# A nanobody against a bacterial DUF1330 domain-containing protein

The starting design is a 113-residue nanobody that uses all three CDR loops and part of its framework to meet a bacterial DUF1330 domain-containing protein. All structures and outcomes here are model predictions, unverified by measurement.

Target: MAHIDPEREAWEAFKSLPRDQPIHMLNLIRLKPKAEYPEGHPDHGKDLTGLDAYRAYGRTTAPIFKRLGGRQVWAGKPQVMVTGPQSEAWDLAFIAEYPNADAFIAMVRDPEYRELVQHRTAGVADSRLLRLSPLEPGEGFGE

Starting nanobody: QVQLQESGGGLVQPGGSLRLSCAASGTDSSIGIMGWYRQAPGKERELVASITSYGDTYYAESVEGRFTISRDNVKNTLYLQMNSLKPEDTAMYYCRDHFDDSWGQGTQVTVSS

Folding the sequences together gives this model.
């Protein structure tokens, strides 16, 4: 089953956690081989891949993201699942930092963002979005 | 930066087959979403087929059922098996690595009797 958008119960859990602390949002993205825009969208029918659509999402939402204090703090190019189901596949991996959970909530509720998120919907086949509390590097679980 | 080298093009009669290859090389290269594009004389470059790193595929309607895209992630190589070739398939074929936005130099496919 594909996971594109926040699920109702998970979204309520997200909102119930502390809202005045920095958060990291870990993203794993599986892209469609061809972007799927609905009829009526300007990009419907264009020769765009899922990555082309995801880049449009990133480019067009960047001003909103930055205005709310967001920044990308880590990125990786997925290569191979060393442990896990081989059917689980990821094309992009990154962590976005927000100054607090309210900043993330404000972004996803922004009317302009809600229009632009159609690019993400067009390009994403599956995803994971995990809220993390930032830790200092080197504070491992064995120390 | 990924470097792409296409091969396998040539002259073939209608109904024939060709297999295109695209070898990817470069420091820390890994094949993300890859695609085959083609450009016929006087026409816009068009997406023919694409494939994700785990094998999800797309085909243009004009080639569906005749072409098969595949990839070997160990060899960092993309393939396009072209069967039942038609004169309208005549074009320069390009390999693209969408992650690095890299293009190969192209390989000519000519279908004529």
């Amino acid at each position: 089953m594909a996971h594109i958008d926040p699920e109702r119960e998970a979204w309520e859990a997200f909102k119930s956690l502390p809202r005045d602390q920095p958060i990291h949002m870990l993203n794993l993205i599986r892209l469609k081989p061809k972007a799927e825009y609905p009829e009526g969208h300007p990009d419907h029918g264009k020769d765009l891949t899922g990555l082309d659509a995801y880049r449009a999402y990133g480019r067009t939402t960047a001003p909103i993201f930055k205005r709310l204090g967001g920044r990308q703090v880590w990125a990786g190019k997925p290569q191979v699942m060393v442990t896990g189901p081989q059917s689980e596949a990821w094309d992009l991996a990154f962590i976005a930092e927000y100054p607090n959970a309210d900043a993330f909530i404000a972004m996803v509720r922004d009317p302009e963002y809600r229009e632009l998120v159609q690019h993400r919907t067009a390009g994403v086949a599956d995803s994971r979005l995990l809220r993390l509390s930032p830790l200092e590097p080197g504070e491992g679980f064995g120390e | 930066q990924v470097q792409l080298q296409e091969s396998g093009g040539g002259l073939v009669q209608p109904g024939g087959s060709l297999r295109l290859s695209c070898a990817a090389s470069g420091t820390d290269s890994s094949i993300g979403i890859m695609g085959w594009y083609r450009q016929a004389p006087g026409k816009e470059r068009e997406l023919v087929a694409s494939i994700t790193s785990y094998g999800d595929t797309y085909y243009a309607e004009s080639v569906e059922g005749r072409f098969t895209i595949s990839r070997d992630n160990v060899k960092n190589t993309l393939y396009l098996q072209m069967n039942s070739l038609k004169p309208e398939d005549t074009a320069m074929y390009y390999c693209r690595d969408h992650f690095d936005d890299s293009w190969g130099q192209g390989t000519q496919v000519t279908v004529s009797s």

Numbering is sequential along each chain, not by an antibody scheme. Mutations always belong to the nanobody.

CDR2 lies against target Pro33 and reaches Arg30 and Asp91. CDR1 touches target Leu31, Thr49 and Lys77, while CDR3 meets the helix carrying Leu51, Asp52 and Arg55. Framework Leu47 rests on target Lys34 and Asp47. Each design is compared with the parent sequence, the best found so far.

## The surface around target Thr49

The first design is p.Ile33Phe + p.His98Gln. Nanobody Ile33 packs against target Leu31 and Thr49, while His98 hydrogen-bonds to Thr49 and, through backbone, Arg55, and touches Leu51. Against the parent sequence, the predicted advantage goes to the variant by a wide margin, and it becomes the new parent. Phe33 additionally reaches target Lys32 and Pro33, and Gln98 keeps both hydrogen bonds. The broader ring may fill this surface better, though the two effects cannot be separated.

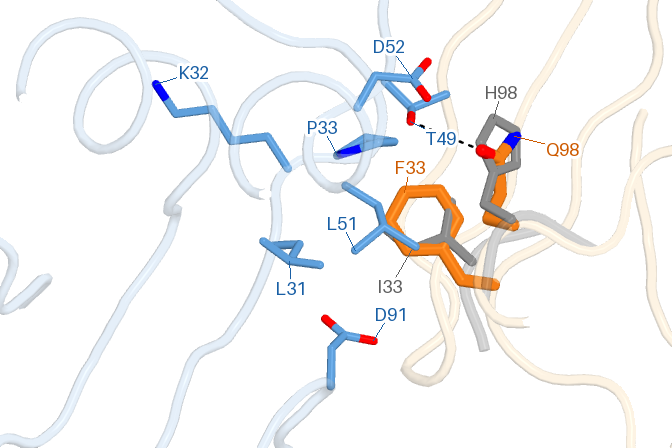
p.Ile33Phe + p.His98Gln near target Leu31, Pro33 and Thr49, with old side chains gray, new ones orange and target residues blue. Each close-up shows one of several predicted models, with close polar atoms joined by dashes; the text counts only contacts that most of the models share.

## The charged and polar contacts

In p.Asp56Met + p.Arg96Ser, the original residues form salt bridges with target Arg30 and Asp52, respectively. The variant is predicted to be a far worse binder than the parent sequence. The model cannot place it reliably, perhaps because both charge pairs disappear together.

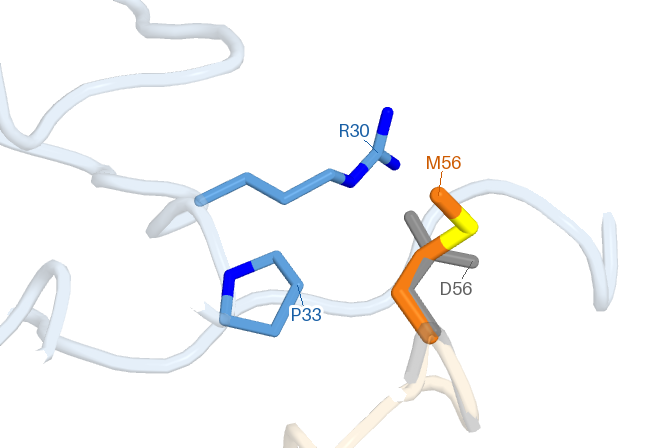
p.Asp56Met beside target Arg30 and Pro33.

Next, p.Ser30Arg + p.Asp56Leu replaces a serine grazing target Lys77 and the aspartate paired with target Arg30. Predicted binding is greatly diminished, and no dependable pose emerges. An arginine near Lys77 could be repelled, and leucine offers Arg30 no polar partner.

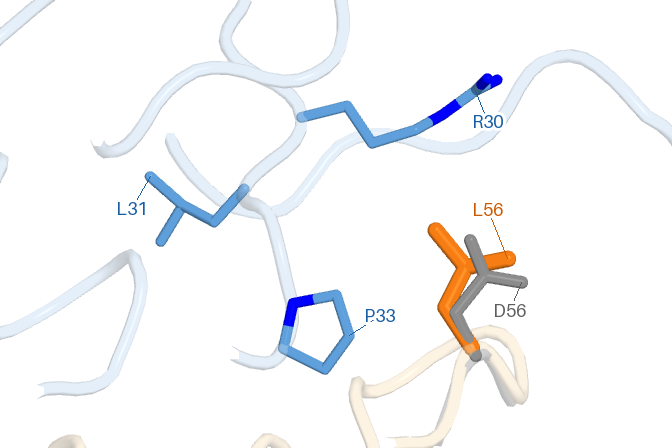
p.Asp56Leu near target Arg30, Leu31 and Pro33.

In p.Ser53His + p.Tyr58Met, the serine hydrogen-bonds to target Asp91 and the tyrosine lies on Pro33 and Lys34. According to the model, the pair sharply decreases binding. The pose is uncertain, but crowding by histidine and loss of the flat tyrosine ring are plausible causes.

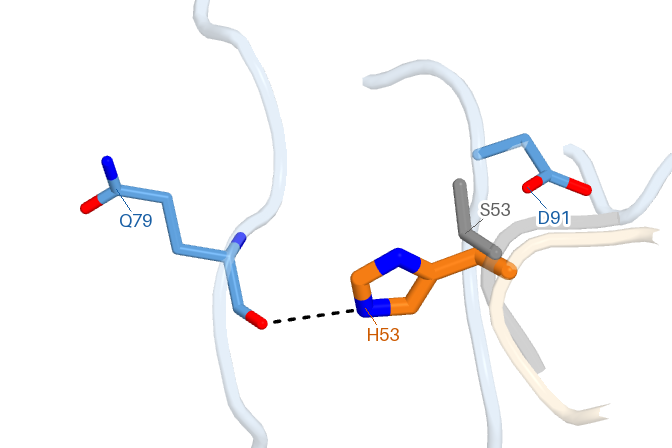
p.Ser53His near target Gln79 and Asp91.

The design p.Thr52Asn + p.Arg96Pro alters a threonine resting on target Pro33 and the arginine paired with Asp52. Its computed binding is judged worse than the parent's. Asn52 hydrogen-bonds to the backbone of target Leu31, but Pro96 makes no stable contact. Losing the salt bridge and some packing elsewhere may outweigh new CDR1 contacts.

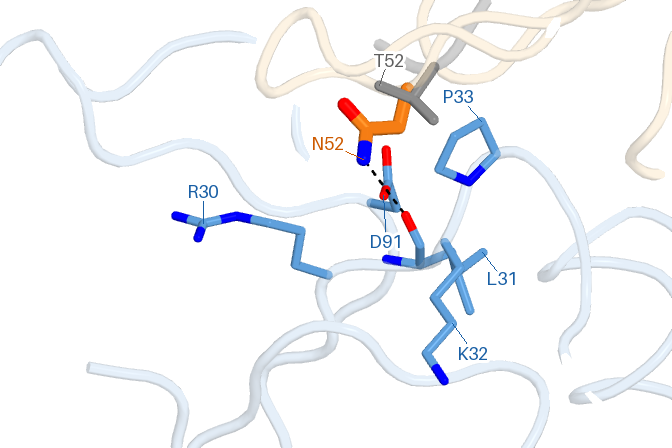
p.Thr52Asn near target Leu31, Pro33 and Asp91.

## The rim at target Lys77, Gln79 and Asp91

In p.Ser30Thr + p.Ser53Ala, the first serine grazes target Lys77 and the second hydrogen-bonds to Asp91. The predicted advantage lies with the variant, which becomes the parent sequence. Thr30 still only brushes Lys77, and Ala53 bonds to Asp91 through backbone. The serine hydroxyl at 53 seems dispensable, but the contacts do not explain the gain.

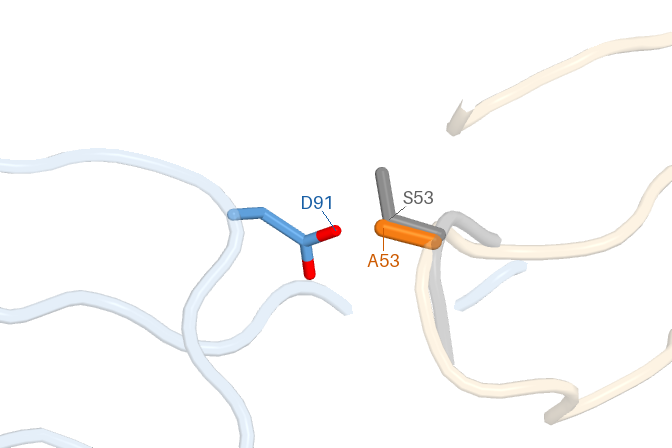
p.Ser53Ala beside target Asp91.

The design p.Thr30Ser + p.Asp101Glu changes residues in slight contact with target Lys77 and Arg55, respectively. It is modelled as a worse binder than the parent. Glu101 gains a salt bridge to Arg55, but nanobody Gln98 loses its hold on target Thr49. The new charge pair may come at the expense of a more useful contact.

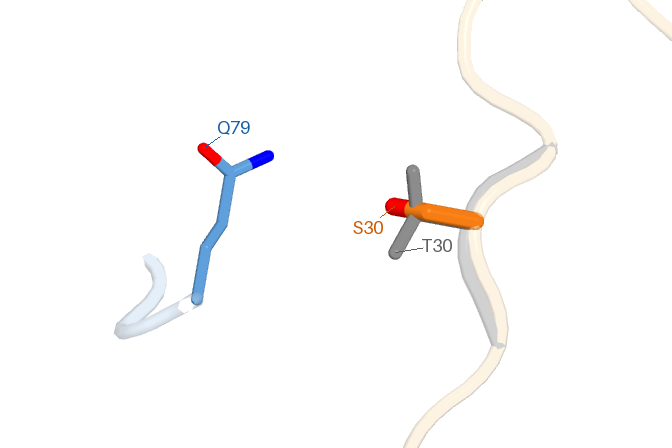
p.Thr30Ser beside target Gln79.

In p.Thr30Tyr + p.Asp56Tyr, the threonine skims target Lys77, and the aspartate now only packs on Pro33. Predicted binding is diminished. Tyr30 reaches target Gln79 and Val80, and Tyr56 adds Ala125, so the loss is not evident from the contacts.

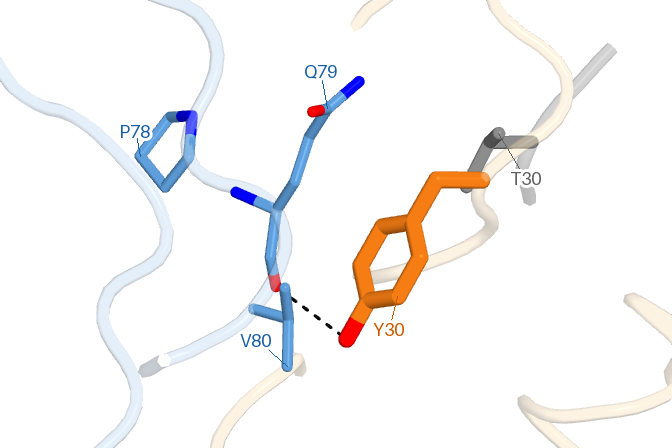
p.Thr30Tyr near target Pro78, Gln79 and Val80.

## The Pro33 loop and the neighbouring strands

In p.Ser50Leu + p.Thr52Arg, the serine hydrogen-bonds to the backbone of target Pro33 and the threonine packs against that residue. According to the model, binding decreases greatly. Leu50 cannot make the hydrogen bond, and Arg52 pairs with target Asp91 but sits near the like-charged Arg30. Nanobody Phe33 loses much of its packing, suggesting that the larger side chains displace it.

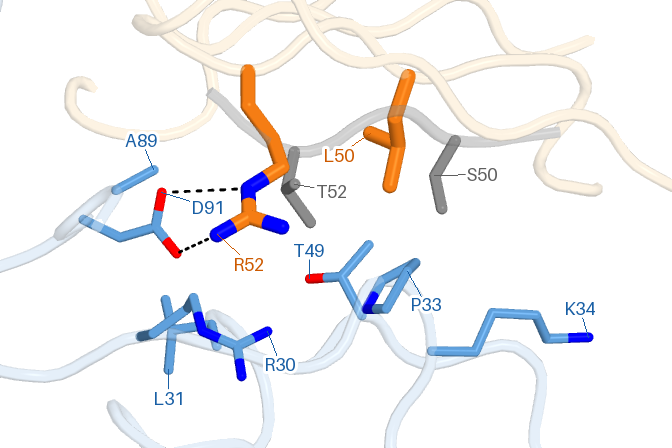
p.Ser50Leu + p.Thr52Arg among target Arg30, Pro33, Thr49 and Asp91.

The design p.Thr30Trp + p.Phe99Trp replaces the threonine near target Lys77 and a phenylalanine packed against Lys77 and Leu92. Its predicted binding is judged worse. Trp30 touches target Gln79, while Trp99 merely reproduces the old contacts, so the extra bulk may be hard to accommodate.

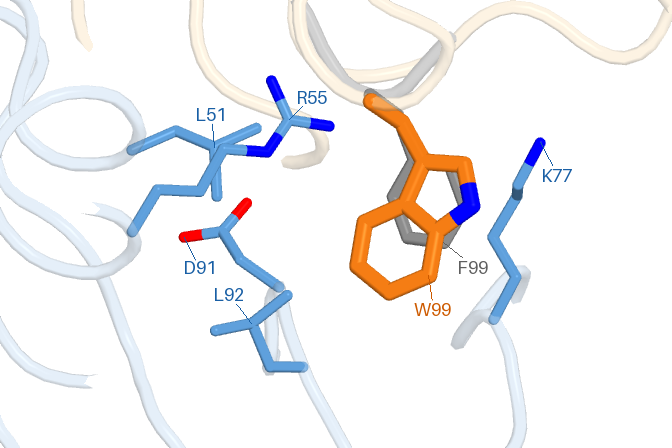
p.Phe99Trp among target Arg55, Lys77 and Leu92.

In p.Ser50Gly + p.Ala53Met, the original residues hydrogen-bond to target Pro33 and Asp91, respectively. The predicted advantage goes strongly to the parent sequence, and the variant has no reliable pose. Glycine removes a hydroxyl, and methionine may be too long for the space beside Asp91.

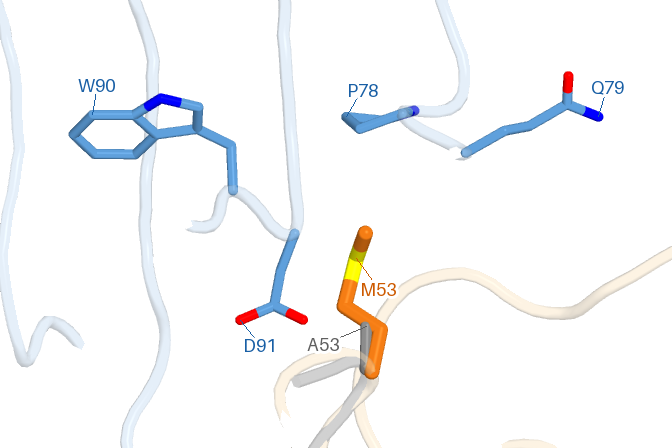
p.Ala53Met, laid onto the earlier pose, near target Gln79, Trp90 and Asp91.

The design p.Asp56Arg + p.Asp100Ser removes one aspartate packed on target Pro33 and another grazing Arg55 and Lys77. It is predicted to bind better than the parent and takes its place. Arg56 still touches Pro33 and Ser100 brushes Arg55, while nanobody Ala53 and Tyr54 gain packing on target Asp91, and Tyr54 on Leu31. Neither aspartate was in a salt bridge by this stage, so replacing them may cost little and let CDR2 settle closer.

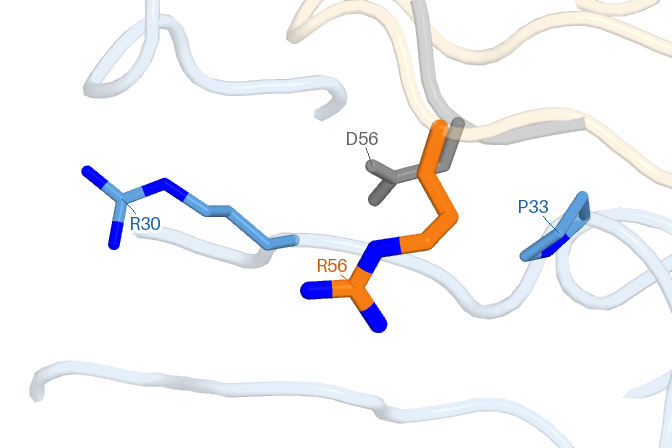
p.Asp56Arg beside target Arg30 and Pro33.

## Where CDR2 and CDR3 meet the target

In p.Ala53Ser + p.Gln98His, both positions revert to their starting residues. The alanine contacts target Asp91, and the glutamine contacts Thr49, Leu51 and Arg55. Predicted binding is greatly diminished. Ser53 adds a hydrogen bond and His98 keeps the same partners, which leaves the drop unexplained.

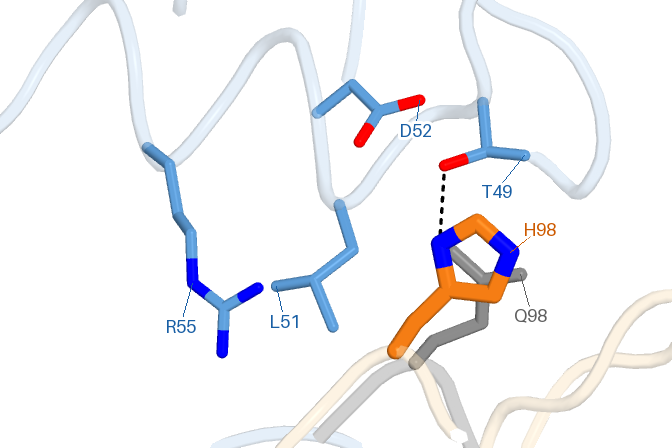
p.Gln98His near target Thr49, Leu51, Asp52 and Arg55.

The design p.Ser50Tyr + p.Thr52Arg changes the serine and threonine holding target Pro33. According to the model, binding falls steeply. Tyr50 keeps a hydrogen bond to Pro33 and Arg52 pairs with target Asp91, but the nanobody shifts and CDR1 loses its backbone bonds to Lys77. Bulk here probably forces a poorer overall fit.

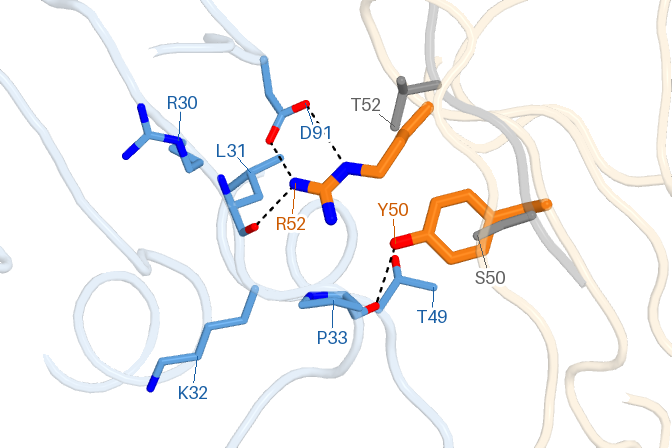
p.Ser50Tyr + p.Thr52Arg near target Leu31, Pro33, Thr49 and Asp91, with the old binder laid onto the new pose.

The same two contacts with target Pro33 are altered in p.Ser50Asn + p.Thr52Gly. Computed binding is judged far worse, with no trustworthy pose. Small size alone is apparently insufficient, and the particular shapes of serine and threonine may matter.

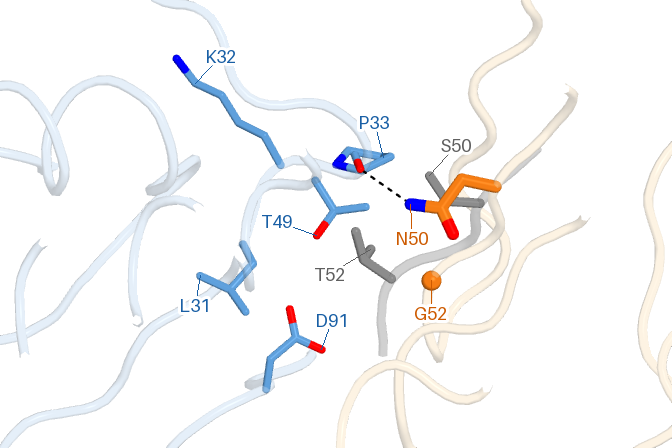
p.Ser50Asn + p.Thr52Gly near target Leu31, Pro33 and Thr49.

## The aromatic contacts and their surroundings

In p.Phe33Leu + p.Arg96Gly, the phenylalanine covers target Leu31, Pro33, Thr49 and Leu51, and the arginine pairs with Asp52. The parent sequence holds a large predicted advantage. The variant cannot be placed with confidence, plausibly because it sacrifices both broad packing and a salt bridge.

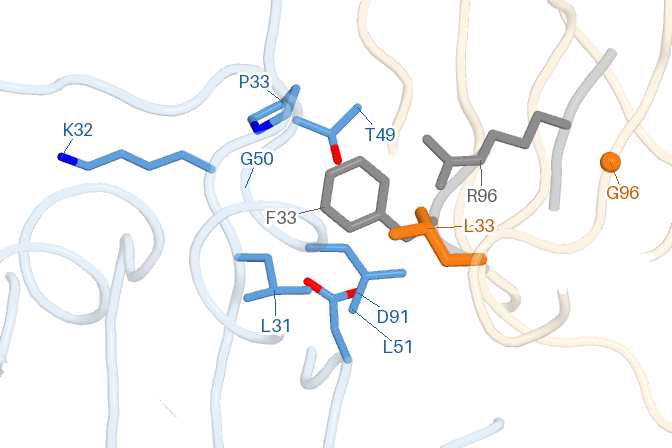
p.Phe33Leu + p.Arg96Gly near target Leu31, Pro33, Thr49 and Leu51.

In p.Asp28Arg + p.Tyr54Trp, the aspartate pairs with target Lys77. The tyrosine packs among target Arg30, Leu31, Ser87, Ala89 and Asp91 and hydrogen-bonds to the Leu31 backbone. The variant is predicted to be a far worse binder. Arg28 has no lasting contact and Trp54 keeps only Ala89, suggesting that the reversed charge, the larger ring or both are a poor fit.

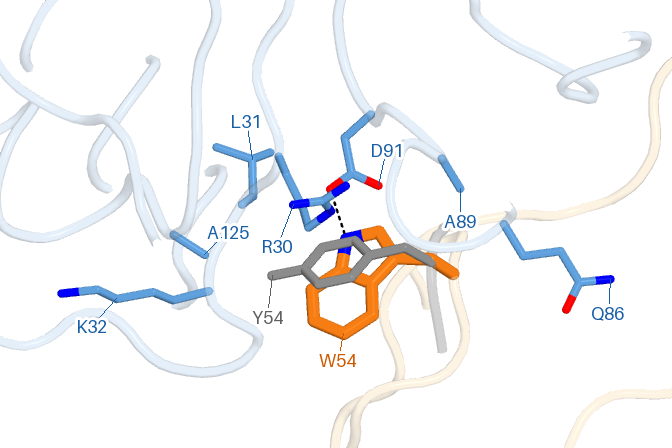
p.Tyr54Trp near target Arg30, Leu31, Ala89 and Asp91.

The design p.Thr57His + p.Gln98His changes a threonine grazing target Pro33 and the glutamine bonded to Thr49 and Arg55. Predicted binding is greatly diminished. Both histidines keep the old contacts, though nanobody Thr30 and Tyr54 lose some packing. Both reversions to His98 accompany large losses, which suggests a preference for glutamine without isolating it.

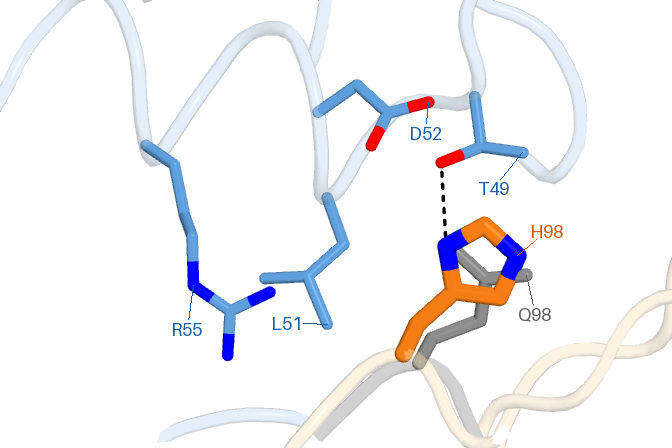
p.Gln98His beside target Thr49, Leu51, Asp52 and Arg55.

## The resulting interface

The best design carries p.Ser30Thr + p.Ile33Phe + p.Ser53Ala + p.Asp56Arg + p.His98Gln + p.Asp100Ser. It has a confidently modelled interface and is predicted to bind far better than the start.

Final nanobody: QVQLQESGGGLVQPGGSLRLSCAASGTDSTIGFMGWYRQAPGKERELVASITAYGRTYYAESVEGRFTISRDNVKNTLYLQMNSLKPEDTAMYYCRDQFSDSWGQGTQVTVSS

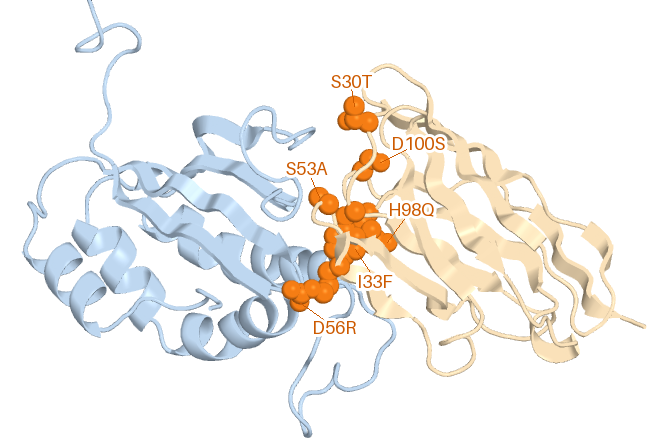
The final complex, with the target pale blue, the nanobody pale orange and the mutated side chains as orange spheres.

Because mutations come in pairs, preferences at single positions remain inferences. The predictions favor aromatic packing by nanobody Phe33 over target Leu31, Pro33, Thr49 and Leu51, by Tyr54 between Leu31 and Asp91, by Tyr58 on Pro33 and Lys34, and by Phe99 on Lys77 and Leu92. They favor compact residues around these rings: Ser50 and Thr52 at target Pro33, Ala53 beside Asp91, and Thr30 near Lys77 and Gln79.

Among polar contacts, they favor nanobody Arg96 opposite target Asp52, Asp28 opposite Lys77, and Gln98 at Thr49. Position 56 appears in the leading designs only as a charged residue, finally arginine together with Ser100. The predictions disfavor bulk at nanobody positions 30, 50, 52 and 53, tryptophan at 54 or 99, histidine at 98, and new salt bridges that come at the cost of existing packing.